Researcher: The target is a YdhG-like domain-containing protein from Eubacteriales: MKSKYTLKTQPTDKDPMQVIDSIPDEKKQADAKTLLDIFEKTVGKPPVVWGEKFIGYGTCKYRCASGYSGEIYATGFSVTKRKITLHLYLDEPELQSYLKRLGKTTSGKSCVYINKLADIDTSVLAEMLGKAMSYASKLSDKDA

The starting binder is a nanobody, numbered sequentially: EVQLVESGGGLVQAGGSLRLSCVASGIISSLKYMAWYRQPPGNERDWVATIAGDYIRYADSVKGRFTVSRDNAKNTLYLQMNSLEPEDTATYYCWDNKHRIWGQGTLVTVSS

Predicted structure:
């Protein structure tokens, strides 16, 4: 049981600045530093590196249909040479409504994918982050 | 194992200054990302300032008035707080990101 779920994303003691500084593309690295600034100012919680590269903020309780439950970051981002990933709860309709204002994006179930920060409006991102943190808090409170 | 101890809080009049210290029991030079947070009475903990190498950032409410710094030789993180306002009244906490630990906090009270 432990090993089945310990392969999922877990919090680490990695330094978020070391993760960011290791990004080989200078433009992506600069974007990652700007994202760190935006998330720090908006979320107001410390960053924690999850897995290899994901910089997460806050915690959120969840329960899967399979019966697995636990805690994960409430929101966060990762930056690779190719893509920026933002965890923003896009399966929530209120958050999905921001996509047209946000800019040039593609999306999955919970995440927004962008090539560079210049493709989006960062003030809209900050609005989305505020809503995302509120939504994550409501999910945790449901189990109380 | 790293522990963090804040000190330097107290009662100060508006317009005054305080310097907070956060002494780490371990070797602070191995601690990259550190921060100050504060919890006003009856409110949630808010971010104040972060220092991680050359990355230094401040909350808008304190920018220009507060300065975060660290002295690796003394294993100490500092927060210099100038031009204090009553709204700065809070318990101030030091954060070490590597170990995900908080200090115990030090109370700052700014009287009008």
């Amino acid at each position: 049981m432990k090993s089945k779920y310990t392969l999922k994303t877990q919090p680490t003691d990695k330094d978020p600045m070391q993760v960011i500084d290791s990004i080989p593309d200078e433009k992506k690295q600069a974007d990652a530093k700007t994202l760190l600034d935006i998330f720090e100012k908006t979320v107001g919680k410390p960053p924690v590196v999850w897995g290899e590269k994901f910089i997460g903020y806050g915690t959120c309780k969840y329960r899967c249909a399979s019966g697995y439950s636990g805690e994960i970051y409430a929101t966060g981002f990762s930056v690779t040479k190719r893509k920026i990933t933002l965890h923003l709860y896009l399966d929530e309709p209120e958050l999905q409504s921001y996509l047209k204002r946000l800019g040039k994006t593609t999306s999955g179930k919970s995440c927004v994918y962008i090539n560079k920060l210049a493709d989006i409006d960062t003030s809209v991102l900050a609005e989305m982050l505020g809503k995302a943190m509120s939504y994550a808090s409501k999910l945790s409170d449901k189990d109380a | 194992e790293v522990q963090l101890v804040e000190s330097g809080g107290g009662l100060v009049q508006a317009g005054g200054s305080l310097r907070l210290s956060c002494v780490a029991s371990g070797i602070i030079s191995s601690l990259k990302y550190m921060a100050w947070y504060r919890q006003p009475p009856g409110n949630e903990r808010d971010w104040v300032a972060t220092i991680a190498g050359d990355y230094i950032r401040y909350a808008d409410s304190v920018k220009g008035r507060f300065t975060v710094s660290r002295d690796n030789a003394k294993n100490t993180l500092y927060l210099q707080m100038n031009s204090l306002e009553p709204e700065d009244t809070a318990t101030y906490y030091c954060w070490d990101n590597k170990h995900r630990i908080w200090g115990q906090g030090t109370l700052v009270t700014v009287s009008s």

Modeller: Every structure here is computed, as is every verdict on whether binding rises, falls or holds; nothing is measured.

Researcher: What happens with Y to L at position 55 and Y to E at position 58, in the binder's CDR2?

Modeller: Y55 rests against target M17 and L36, while Y58 grazes target K41. The design ranks far lower, with no dependable pose. Leucine may be too short to replace the ring, but either substitution could be responsible.

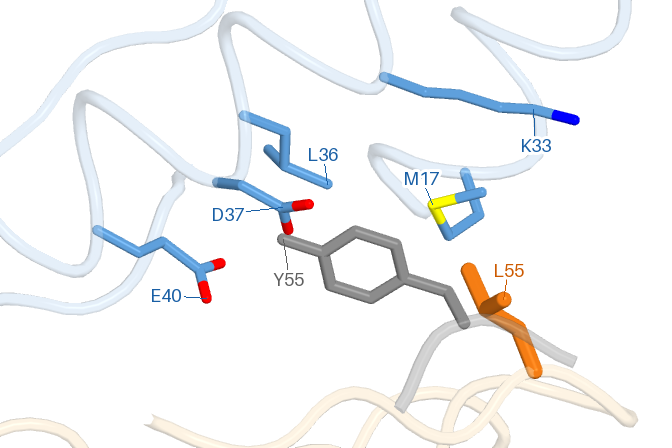
Y to L at position 55 near target M17 and L36, with the old side chain gray, the new one orange and target residues blue. Dashes in these pictures mark polar contacts in a single prediction; the discussion ignores those that don't recur across predictions.

Researcher: And K to D at position 32, in CDR1, with Y to I at 55?

Modeller: K32 lies against target D15, and Y55 covers target M17 and L36. This pair is predicted to be severely damaging, leaving the placement uncertain. Aspartate could repel D15, and isoleucine again shortens position 55.

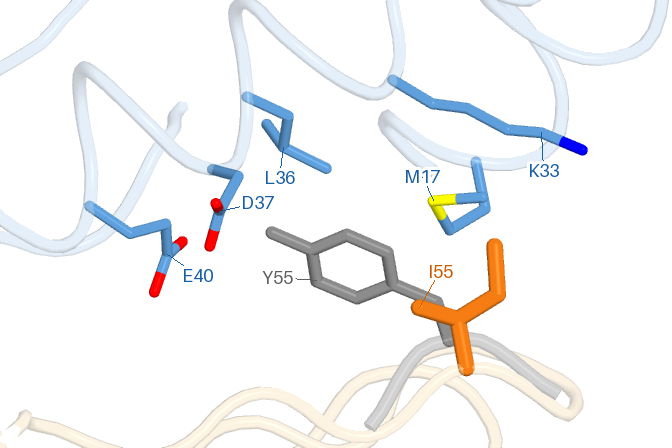
Y to I at position 55, overlaid on the parent's pose near target M17 and L36.

Researcher: What about G to R at position 53, in CDR2?

Modeller: The glycine has no lasting target contact. Predicted binding is essentially unchanged. Arginine forms salt bridges with target D15 and D21, but their benefit may be offset by the cost of shedding water. The starting design remains the parent.

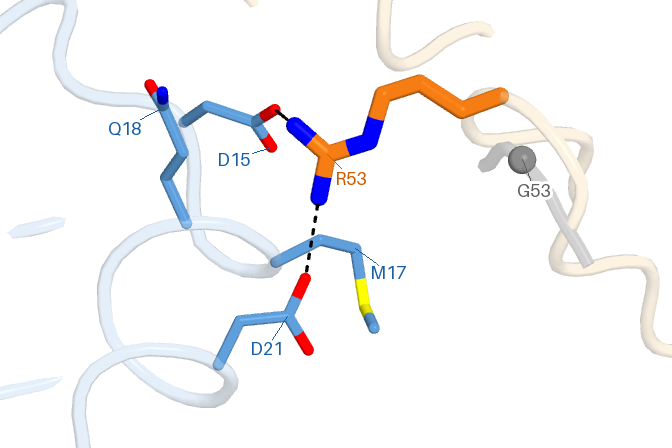
G to R at position 53, with target D15 and D21.

Researcher: How does K to L at position 32 fare?

Modeller: This removes the positive charge beside target D15. The design is much inferior by the score and has no reliable pose. A hydrophobic side chain probably suits that acidic neighbourhood poorly.

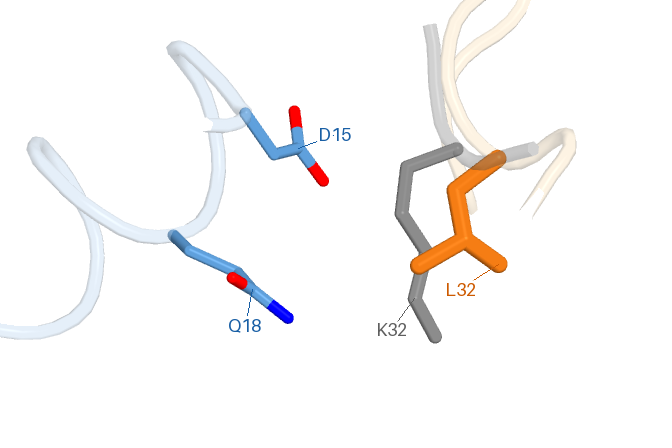
K to L at position 32, overlaid on the parent's pose beside target D15 and Q18.

Researcher: And W to K at position 95, in CDR3?

Modeller: The tryptophan sits against target P46. Predicted binding is sharply reduced, and no convincing complex emerges. Aromatic faces pair well with proline rings, and a flexible, charged lysine probably cannot supply that surface.

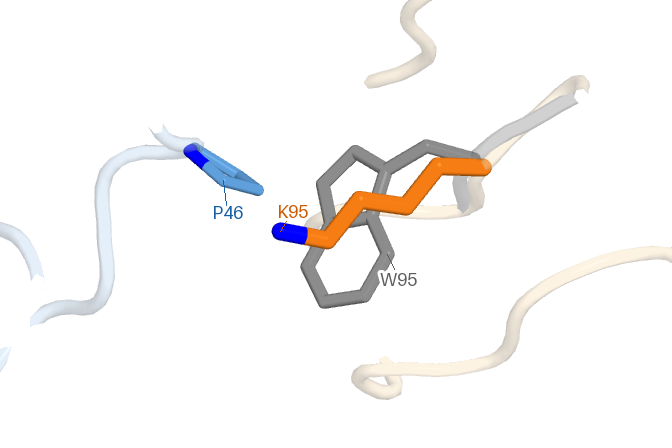
W to K at position 95, overlaid on the parent's pose at target P46.

Researcher: Suppose G to R at position 53 comes with D to S at 54?

Modeller: Neither original residue consistently touches the target. The design ranks higher and becomes the parent. R53 makes a salt bridge with target D15 and leans on target Q18, while binder K32 leaves D15. S54 makes no lasting contact. Since R53 alone was neutral, serine seems to matter, alone or with arginine, perhaps by removing a negative charge near an acidic patch.

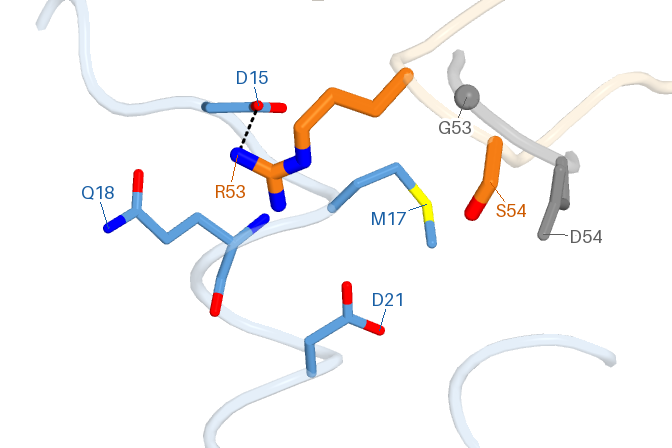
G to R at position 53 and D to S at 54, with target D15, Q18 and D21.

Researcher: What does N to P at position 97 do?

Modeller: N97, in CDR3, touches target P16. The substitution is predicted to be very harmful, and the pose becomes unreliable. Proline lacks asparagine's hydrogen-bonding amide and may also distort the loop.

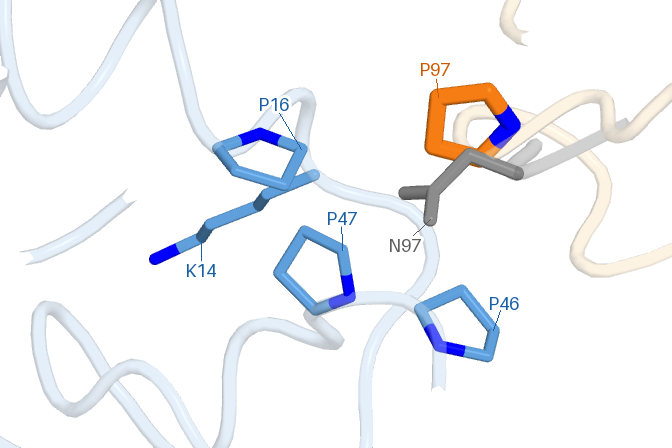
N to P at position 97, with target P16 and P47.

Researcher: And A to D at position 52, in CDR2?

Modeller: The alanine contacts target M17. Predicted binding is greatly improved, making this the new parent. D52 keeps that contact but brings its negative charge close to target D15. Binder K32 returns to D15, and binder R53 leaves target Q18. These contacts do not explain so large a gain.

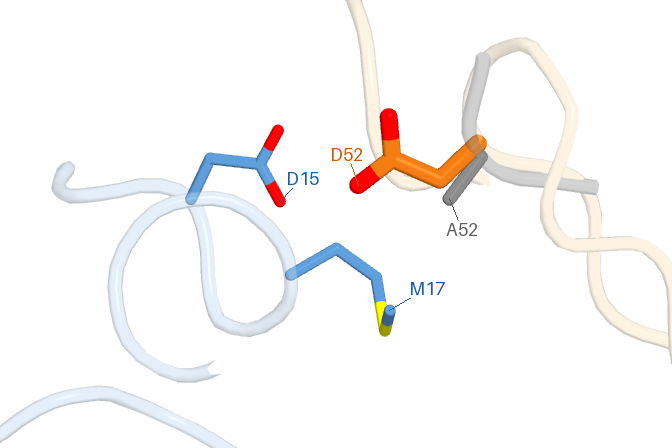
A to D at position 52, beside target D15 and M17.

Researcher: What about R to L at position 53 with N to V at 97?

Modeller: In this parent, R53 forms salt bridges with target D15 and D21, and N97 touches target P16. The design ranks far lower, without a trustworthy pose. Both positions lose their polar groups, and either loss might matter.

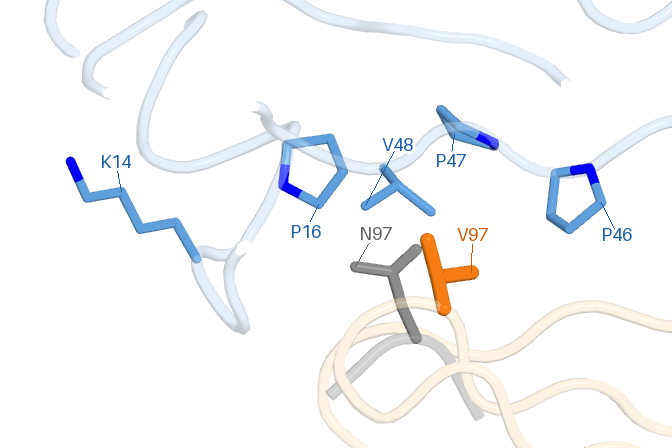
N to V at position 97, overlaid on the parent's pose near target P16 and P47.

Researcher: And R to N at position 53 with K to R at 98, in CDR3?

Modeller: R53 pairs with target D15 and D21, whereas K98 only brushes target D13. Together the substitutions are predicted to be tolerated, with no clear gain, so the parent stays. N53 has no stable contact, while R98 settles against D13 in a salt bridge. The gain may offset the loss, or both may matter little.

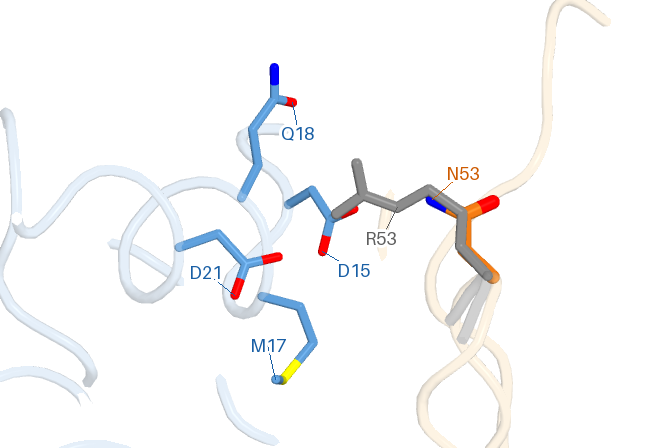
R to N at position 53, with target D15 and D21.

Researcher: How about R to P at position 53 and Y to S at 55?

Modeller: R53 has its salt bridges, and Y55 now hydrogen-bonds to target D37 as well as covering target M17 and L36. The design is markedly inferior by the score. P53 just skims target D15, S55 loses steady contact, and binder K32 leaves D15. As the design with N53 held level without those salt bridges, the short serine or proline's rigidity seems the likelier cause.

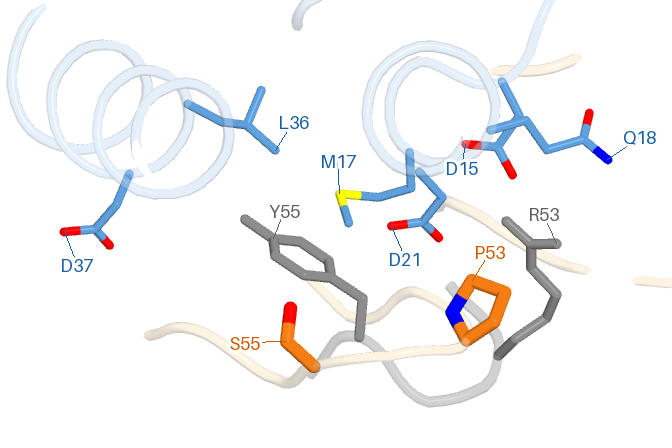
R to P at position 53 and Y to S at 55, with target D15, M17, L36 and D37.

Researcher: What of R to Q at position 57, in CDR2, with R to Y at 100, in CDR3?

Modeller: R57 forms a salt bridge with target D37, and R100 lies along target P11 and V48. Predicted binding is heavily reduced, and the placement is uncertain. Glutamine cannot supply the charge, and tyrosine may fit poorly where flexible arginine lay. Their effects cannot be separated.

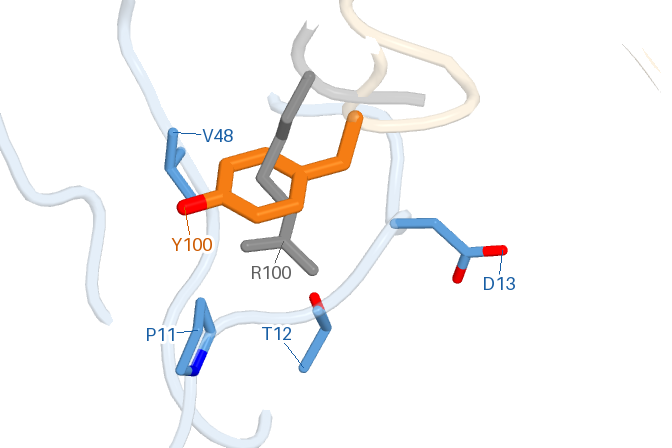
R to Y at position 100, with target P11 and V48.

Researcher: And M to S at position 34, in CDR1, with Y to R at 55?

Modeller: M34 has no regular target contact, while Y55 meets target M17, L36 and D37. The pair is predicted to be advantageous and is carried forward. S34 stays off the target, and R55 makes a salt bridge with D37. Binder R53 gains target M17 and Q18, and binder R57 pairs with target E40, which loses its hydrogen bond to binder W47. Binder K32 and D52 both move away from target D15. Arginine plausibly keeps tyrosine's reach while complementing an acidic helix, though S34 may contribute indirectly.

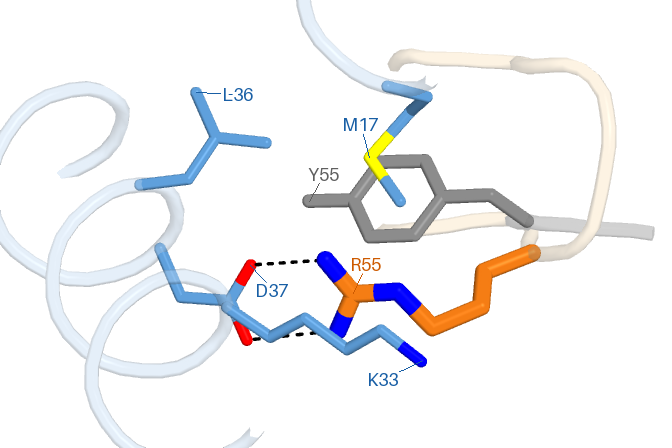
Y to R at position 55, with target M17, L36 and D37.

Researcher: What if position 55 goes from R back to Y, with N to S at 97?

Modeller: R55 pairs with target D37. N97 touches target P16 and hydrogen-bonds to the backbone of target P47. This design ranks lower. Y55 returns to target M17 and L36, and the contacts that binder R53 and R57 had just gained disappear. S97 only grazes target D13 and P16, probably too short for the backbone bond. Either substitution could account for the drop.

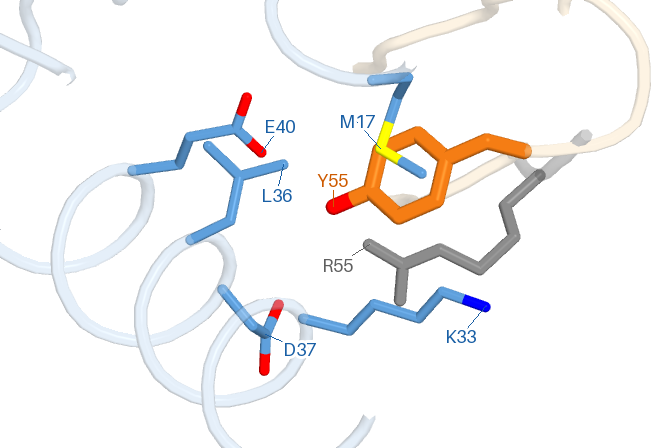
R to Y at position 55, with target M17, L36 and D37.

Researcher: And W to F at position 95?

Modeller: W95 spans target P46 and V48 in this parent. The substitution is predicted to be strongly harmful. F95 keeps P46 but misses V48, and binder Y33 loses target M17. Given the result with lysine too, the site seems to need tryptophan's broad double ring.

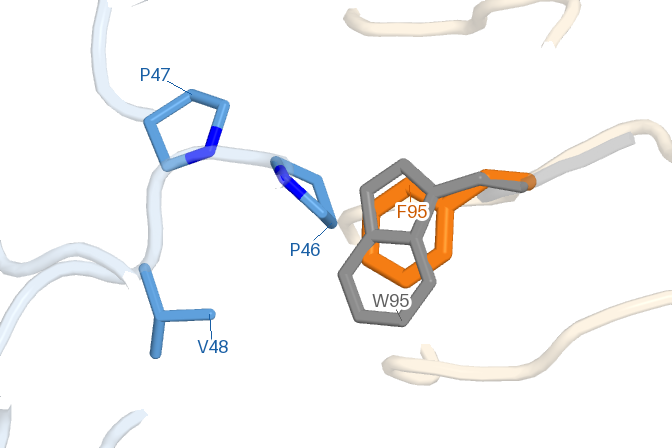
W to F at position 95, with target P46 and V48.

Researcher: How does N to W at position 97 fare?

Modeller: N97 sits by target P16 and bonds to the target's P47 backbone. Predicted binding is greatly reduced. W97 spreads across target D13, K14, D15 and P16, but the backbone bond is gone. Binder R53 loses target M17, Q18 and D21, while framework contacts shift around target K41, G44 and K45. The bulky ring probably nudges the nanobody out of position.

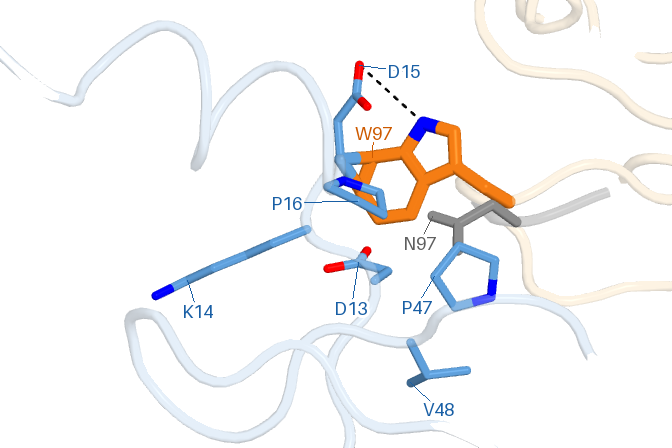
N to W at position 97, with target D13 through P16 and P47.

Researcher: Which design is best overall?

Modeller: The one carrying S34, D52, R53, S54 and R55, which ranks far above the start and has a confidently predicted interface: EVQLVESGGGLVQAGGSLRLSCVASGIISSLKYSAWYRQPPGNERDWVATIDRSRIRYADSVKGRFTVSRDNAKNTLYLQMNSLEPEDTATYYCWDNKHRIWGQGTLVTVSS

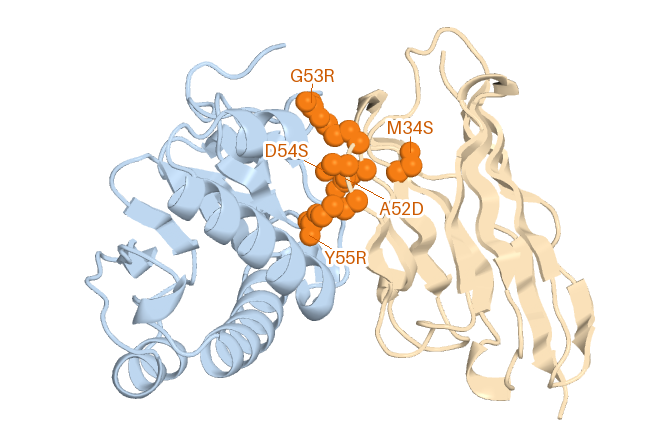
The final complex, with the target pale blue, the binder pale orange and side chains that differ from the start as orange spheres.

Researcher: So what does this target want from a binder?

Modeller: The predictions favor aromatic cover for the target's prolines: binder Y37, W95 and W102 around P46, and Y33 against P16 and P47. Of these, only W95 was varied, and both replacements fared badly.

The target's acids suit long, positive side chains: binder R55 and R57 at D37, R57 also at E40, R53 at D21 and K98 at D13. Binder Y33 and T50 add hydrogen bonds to target E40, and R100 lies along target P11, T12 and V48. Extra salt bridges alone guarantee no predicted gain.

The predictions also favor aspartate at binder position 52, for unclear reasons, serine at 54 alongside R53, and asparagine at 97, which reaches the target backbone. They argue against shrinking W95, replacing N97 or making K32 hydrophobic and, less certainly because those substitutions came in pairs, against short side chains at 55 or replacing R57 and R100.